# Side-chain preferences at a minibinder interface with a glycosyl hydrolase 108 family protein

The target was a glycosyl hydrolase 108 family protein from Oligoflexus.

Target sequence: MKTFDEIIDFIIDNIEGGYANIPWDKGGETNMGISVRAHPELKGRIKDLTRDEAKEIYWDEYWLPADLPSYPEKARLVVFDGAIHHPRDNPLIVQEALNLIGFNVKKDGIVGPITKSALQRLQKKDQLRFVSAYCRMRHEFLRTRRDYPKARNSWDNRVYLTCAAS

Starting minibinder sequence: MKSIIEYLREYFSTGSPGKSKKQIFVDAGKYMLENFENATDEEKELFKSFMLGEITIDDLKEIVLK

Co-folded model of the target and the binder:
Amino acid sequence: MKTFDEIIDFIIDNIEGGYANIPWDKGGETNMGISVRAHPELKGRIKDLTRDEAKEIYWDEYWLPADLPSYPEKARLVVFDGAIHHPRDNPLIVQEALNLIGFNVKKDGIVGPITKSALQRLQKKDQLRFVSAYCRMRHEFLRTRRDYPKARNSWDNRVYLTCAAS
Amino acid sequence: MKSIIEYLREYFSTGSPGKSKKQIFVDAGKYMLENFENATDEEKELFKSFMLGEITIDDLKEIVLK
Repeated sequence: MKTFDEIIDFIIDNIEGGYANIPWDKGGETNMGISVRAHPELKGRIKDLTRDEAKEIYWDEYWLPADLPSYPEKARLVVFDGAIHHPRDNPLIVQEALNLIGFNVKKDGIVGPITKSALQRLQKKDQLRFVSAYCRMRHEFLRTRRDYPKARNSWDNRVYLTCAAS
Repeated sequence: MKSIIEYLREYFSTGSPGKSKKQIFVDAGKYMLENFENATDEEKELFKSFMLGEITIDDLKEIVLK
């Protein structure tokens, strides 16, 4: 699984799901993981959001800004799911994972040229070491979040499913 | 073709001595992932429990070496 289309289809089908609206939380209306809270322009039509429209949002707002094509193919699914879920903290998790498997990149929370060079030097045999390390660091990060006790089933599930599919 | 259980059994017997717990976790995770497509349901549940910290490295070792 290596292309945007393959990866985002996996995430929509297995992680985010279809239309959901929780009656007591009007800001919680979502479809394919896209919320009215984040996209107020979709109010009144989010139930009718097409897969292609959702994928355009994911491409423009997550895939391109996180520069997923610069990542090794085996790492793209787990890193992209993290970029959707915790975009601000995801660069540090990537850097911690690289250092866990023997690199020495600065943990500055910015995936710059030095970090990208380390990612590009991952040999095929080391890409799954990176995936294992990333998912460990991601899970440790999520366990520290205020919402982890409430979100545990959902967050643990997405860490496992994306790790297992890599 | 070795199963996940057979790979881990060999790893704990010959490949893990002298490695830190973090290195062992990453290595075990790598071997499980390399063989995940052909894993049994039992092996998939083992992987899930291990990756989510529900079982430790020592627990995993005990399971595969019995």

All structures were computed, and their implications for binding are predictions that no experiment has checked.

## The binder's second and third helices

The first variant, E34W+L52E, ranked far below the starting design, which served as the initial template. Binder E34, in helix 2, had rested against target L128, and binder L52, in helix 3, against target H139 and D156. The variant could not be placed reliably on the target, so the costs of the bulky indole and the new carboxylate remained unresolved.

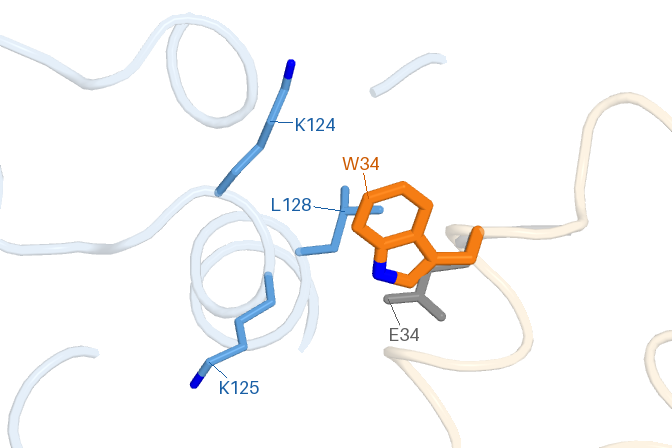
E34W is shown near target K124, K125 and L128 with the variant laid onto the template's pose, the old side chain in gray, the new in orange and target residues in blue. These views use one predicted model apiece and draw its polar contacts as dashes; the discussion ignores those that don't recur across predictions.

Predicted affinity fell sharply with F25D+V26W. In helix 2, F25 had lain against target R136, while V26 fitted among target L100, R129 and A133 and shared a backbone hydrogen bond with S132. No dependable pose emerged; tryptophan may have been too large for the valine's site, although the aspartate could also have contributed.

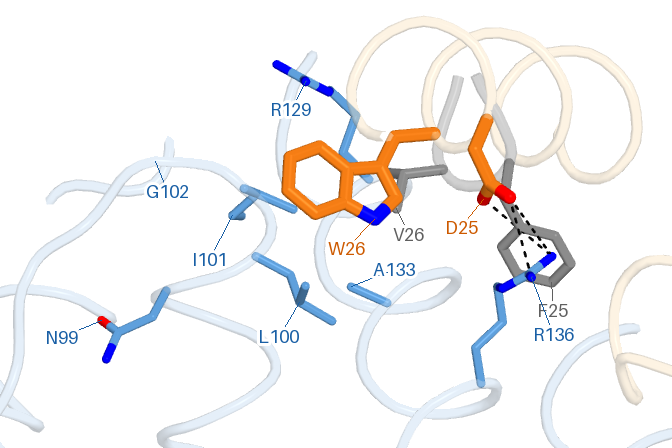
V26W and F25D are shown with target residues including L100, R129, A133 and R136.

K30N+L33V came out far behind in the prediction. Binder K30 had stretched across target L128 and R129, and binder L33 had reached target L128, V131, S132 and C163. Both swaps shortened a side chain, plausibly withdrawing nonpolar surface from the interface, but the variant's placement was too uncertain to confirm this.

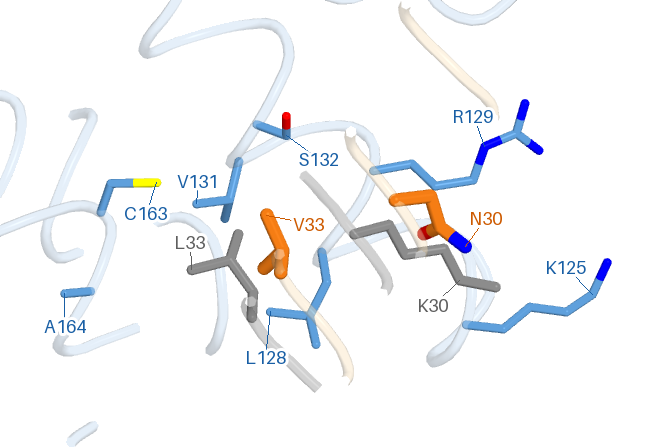
L33V and K30N appear beside target L128, R129, V131, S132 and C163.

D27L+K48Y was expected to hurt binding severely. It removed the carboxylate through which binder D27 formed a salt bridge with target R129, and put a rigid ring where binder K48 had leaned on target Y160. Without a trustworthy complex, the new contacts were unknown.

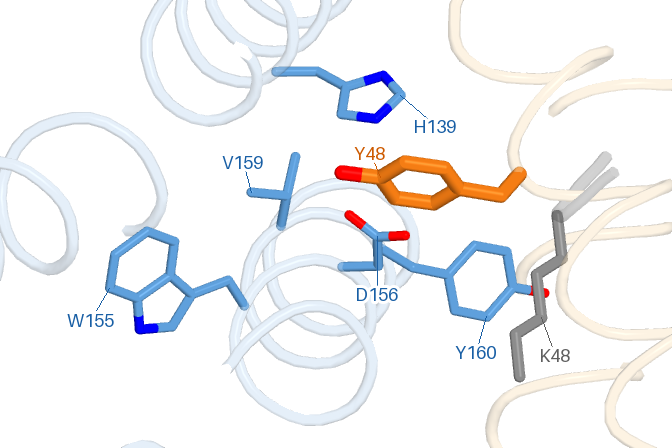
K48Y is drawn with target H139, W155, D156, V159 and Y160.

## Around target L128, R129 and R136

With K30Y+K66Q, predicted affinity increased greatly. Binder Y30 met the same target residues as the lysine, L128 and R129, where a broad ring could plausibly cover both the leucine and the arginine's stem without bringing in a like charge. Binder loop position 66 made no lasting contact before or after, so the tyrosine was the likelier cause, though it was not tested alone. Elsewhere, binder K22 gained a salt bridge to target E140 and binder F47 lost contact with target C163. This variant became the template.

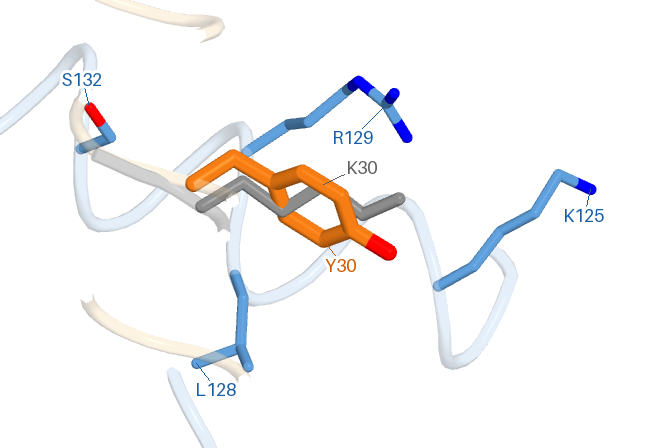
K30Y is shown with target K125, L128, R129 and S132.

Y30H+K48L ranked much lower than the new template. The histidine still touched target L128 and R129, and the leucine still touched target Y160. The losses lay elsewhere: the salt bridge to target E140, the backbone hydrogen bond between binder V26 and target S132, and the contact of binder F47 with target A164. The swaps may therefore have shifted how the binder sat.

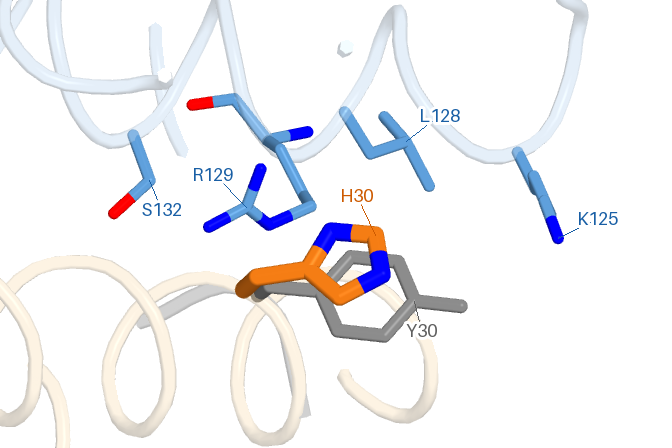
Y30H appears alongside target K125, L128, R129 and S132.

F25S+F36L came out ahead in the prediction, and both swaps were carried into the template. Binder S25 remained against target R136, and L36, in the loop after helix 2, remained against target A164. Neither contact apparently required an aromatic ring, but the unchanged partners did not explain the gain.

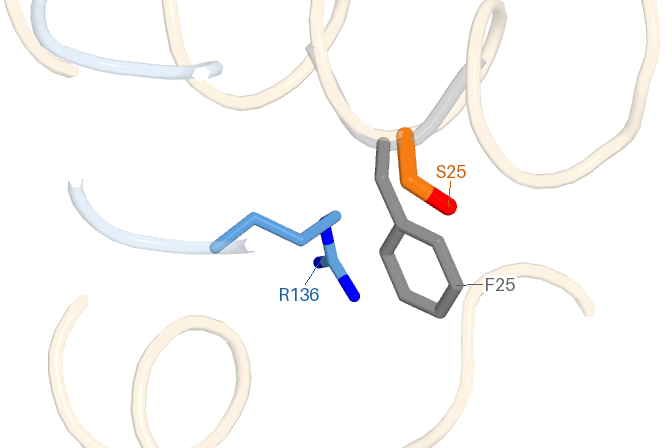
F25S is shown next to target R136.

## The surface from target L100 to C163

Predicted affinity was far lower for L33Y+F50Y. Binder L33 had nestled against target V131, S132 and C163; tyrosine instead spread over L128, V131 and S166 and hydrogen bonded to the C163 backbone. Binder position 50, previously just grazing target R136, gained closer contact and a backbone hydrogen bond there. However, the salt bridge to target E140 and binder F47's contact with target A164 disappeared, suggesting that the larger residues were accommodated at a cost.

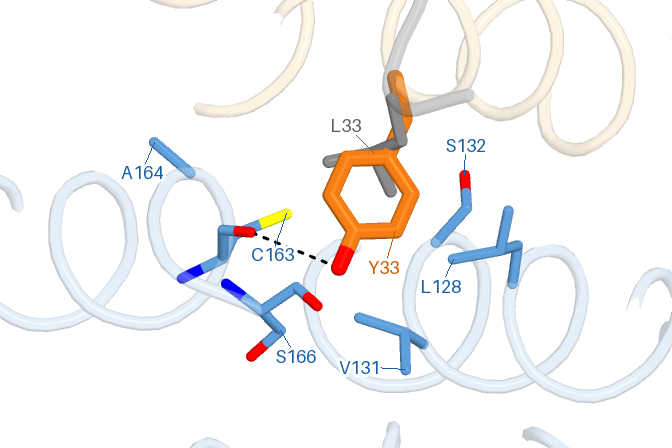
L33Y is drawn among target L128, V131, S132, C163 and S166.

V26L+L52W ranked below the template. Binder L26 kept target L100 but lost A133 and the backbone hydrogen bond with S132. Binder W52 left target D156, lay against H139, V159 and Y160, and made a backbone hydrogen bond with R143. This wider reach seemingly failed to offset the losses, which again included the salt bridge to target E140.

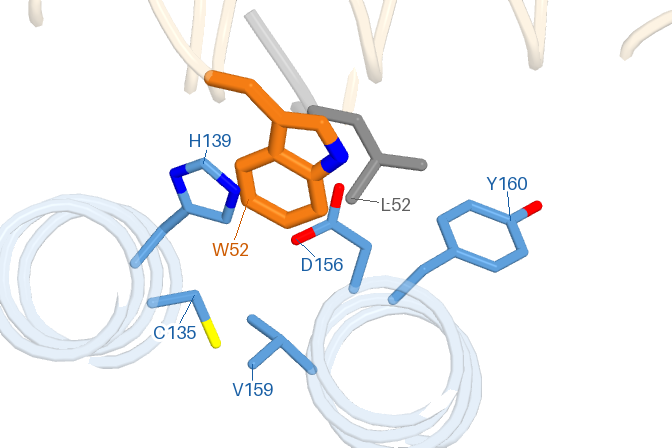
L52W is shown with target C135, H139, D156, V159 and Y160.

L33Y+F50W produced a large decrease in predicted affinity. Binder Y33 again extended to target L128 and S166, while binder W50 engaged target R136 much as tyrosine had. Binder S25 lost its contact with that arginine, and binder V26 its hydrogen bond with target S132. Crowding at position 33 was plausible, but could not be separated from the enlargement at position 50.

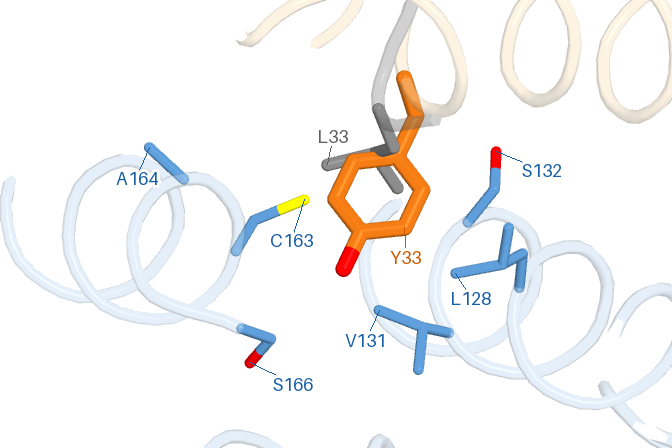
L33Y appears with target L128, V131, C163, A164 and S166.

The V26L+K48I variant fell far behind in the prediction. It lengthened the side chain beside target L100 and A133 and put a stiff, branched residue in place of the flexible lysine on target Y160. No reliable binding arrangement was obtained to show which mattered more.

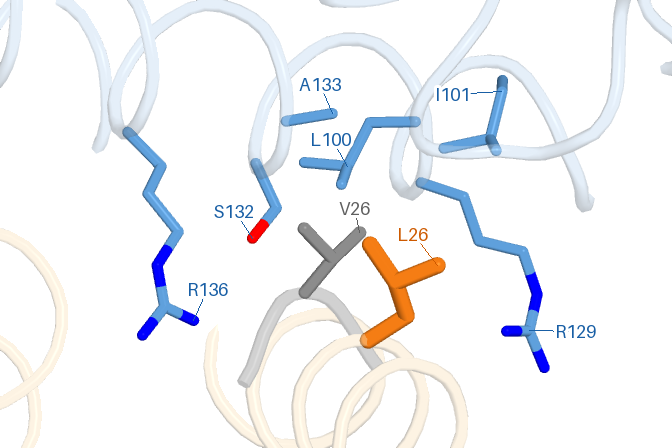
V26L is drawn with target L100, R129, S132, A133 and R136.

D27P+L33S was expected to hurt binding greatly. Proline could not form the salt bridge with target R129 and risked distorting helix 2, while serine offered little nonpolar surface to target V131 and C163. These remained chemical inferences, because the variant's position on the target was uncertain.

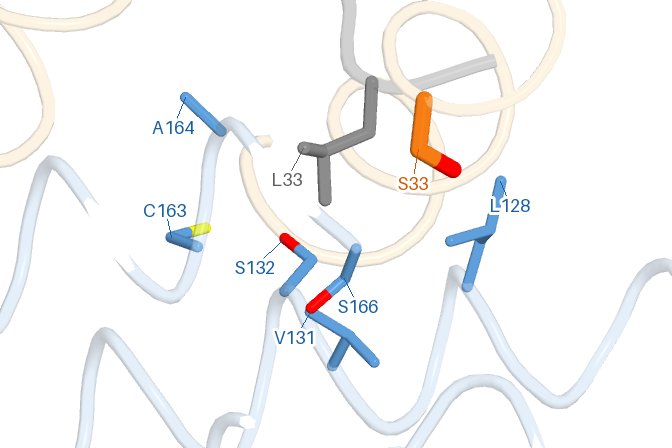
L33S is shown near target V131, S132 and C163, with the variant laid onto the template's pose.

## Along helix 2 and across to target Y160

Predicted affinity decreased with V26I+Y30H. Binder I26 preserved the valine's contacts and also pressed against target S132, and binder H30 retained target L128 and R129 while adding a backbone hydrogen bond with S132. The contacts gave no clear reason for the decline, although the smaller ring may have covered its patch less well.

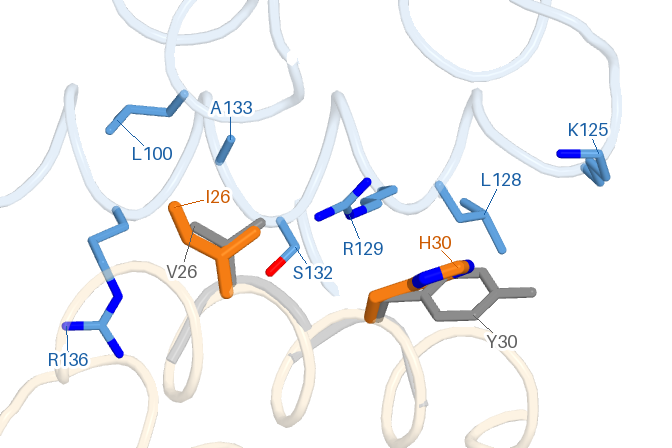
V26I and Y30H appear with target L100, L128, R129, S132 and A133.

Q23M+Y30D ranked far lower than the template. Binder position 23 stayed peripheral, with methionine only brushing target L100 and R129. Binder D30 touched target R129 and hydrogen bonded to its backbone, but gave up L128. Binder V26 also lost its links to target S132 and A133, and the salt bridge to target E140 broke. A negative charge near the arginine thus seemed a poor substitute for the ring.

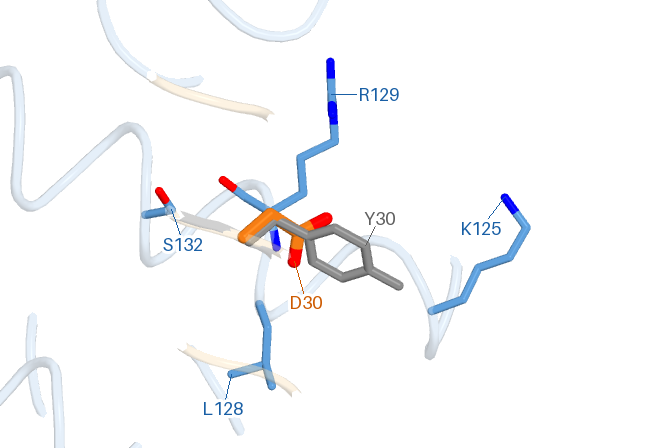
Y30D is shown beside target K125, L128, R129 and S132.

K22E+S25T left predicted affinity essentially unchanged, and the template was retained. Binder E22 still touched target L100 but lost the salt bridge with E140, while binder T25 stayed against target R136. Either that bridge contributed little, or its loss was balanced, perhaps by a new backbone hydrogen bond between binder F50 and target R136.

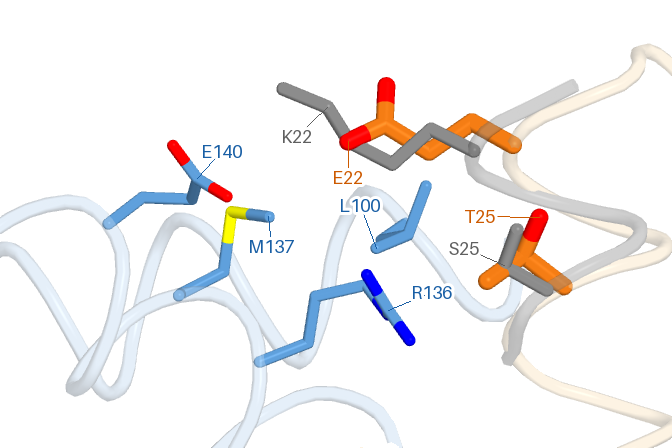
K22E and S25T are drawn with target L100, R136, M137 and E140.

Y30Q+F47N came out behind in the prediction. Binder Q30 hydrogen bonded to target R129 and the K125 backbone but no longer covered L128. In helix 3, F47 had rested on target Y160 and A164, whereas asparagine only skimmed Y160. The new polar interactions apparently did not repay the lost aromatic packing.

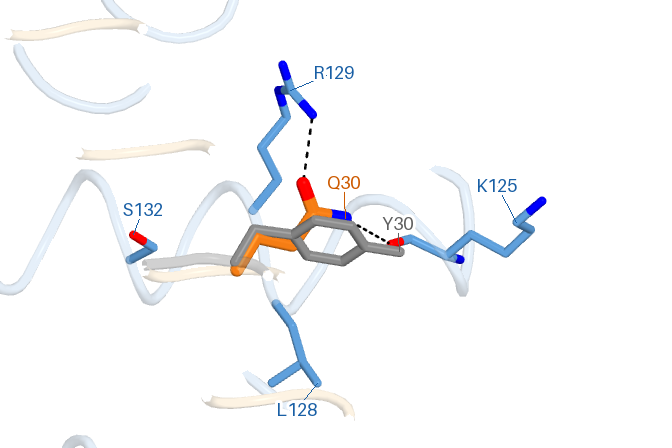
Y30Q appears with target K125, L128, R129 and S132.

L36F+K44E ranked about level with the template and was not adopted. Binder position 36 met target A164 with either side chain, and binder position 44 hardly reached target Y160 with either charge. Tolerance of the restored phenylalanine hinted that F25S had mattered more in the earlier pair, although K44E confounded the comparison.

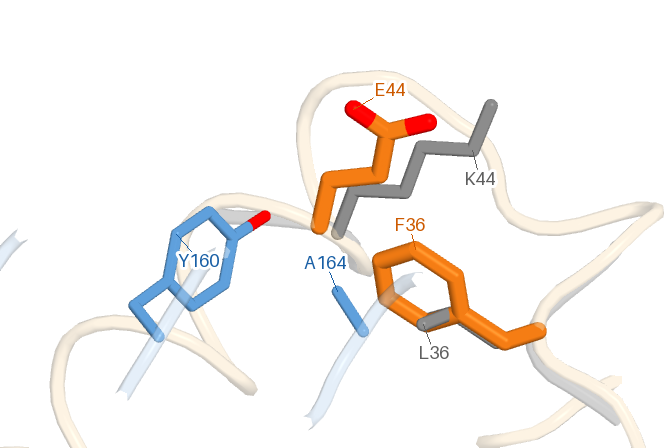
L36F and K44E are shown near target Y160 and A164.

For V26L+D27Q, predicted affinity was lower. Binder L26 touched target L100, S132 and A133 but lacked the valine's backbone hydrogen bond, and binder Q27 replaced the salt bridge to target R129 with a hydrogen bond. Either the altered fit or the missing charge could have been responsible.

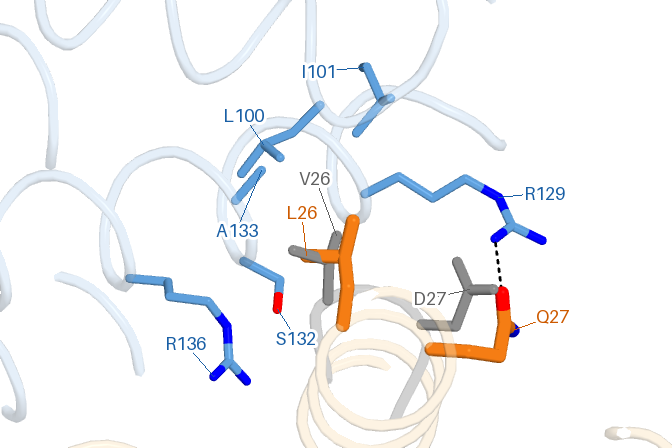
V26L and D27Q are drawn with target L100, R129, S132, A133 and R136.

## The interface as a whole

The highest-ranked design carried F25S+K30Y+F36L+K66Q. Its predicted affinity was far higher than that of the starting design, and its interface was modelled with confidence.

Final sequence: MKSIIEYLREYFSTGSPGKSKKQISVDAGYYMLENLENATDEEKELFKSFMLGEITIDDLKEIVLQ

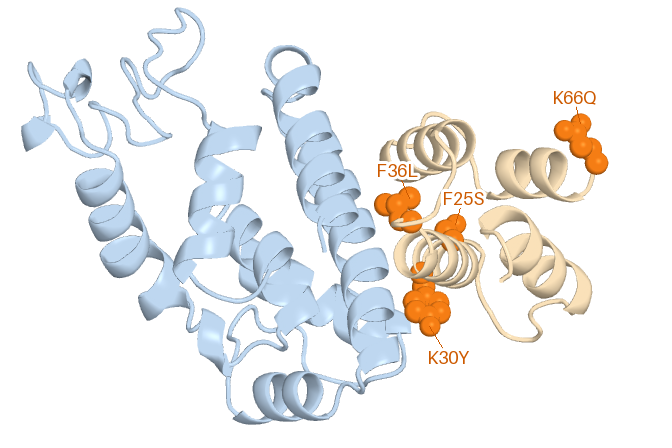
The whole final complex is shown with the target in pale blue, the binder in pale orange and the side chains that differ from the start as orange spheres.

The predictions favored an interface carried by binder helix 2: a compact valine at 26 against target L100 and A133, an acidic residue at 27 paired with target R129, a tyrosine at 30 across target L128 and R129, and a leucine at 33 against target V131, S132 and C163. A small hydroxyl-bearing residue sufficed at binder position 25, beside target R136. In helix 3, binder F47, K48 and L52 gathered around target Y160, and every variant that altered one of them ranked lower. Binder positions 22, 36 and 44 appeared more permissive.

Because swaps came in pairs, these preferences were inferred rather than isolated. Taken together, the predictions argued against enlarging binder positions 26 or 50, removing the charge at 27, placing smaller polar residues at 30, or making 33 either shorter or aromatic. They favored a close fit of nonpolar surfaces over extra hydrogen bonds gained at its expense.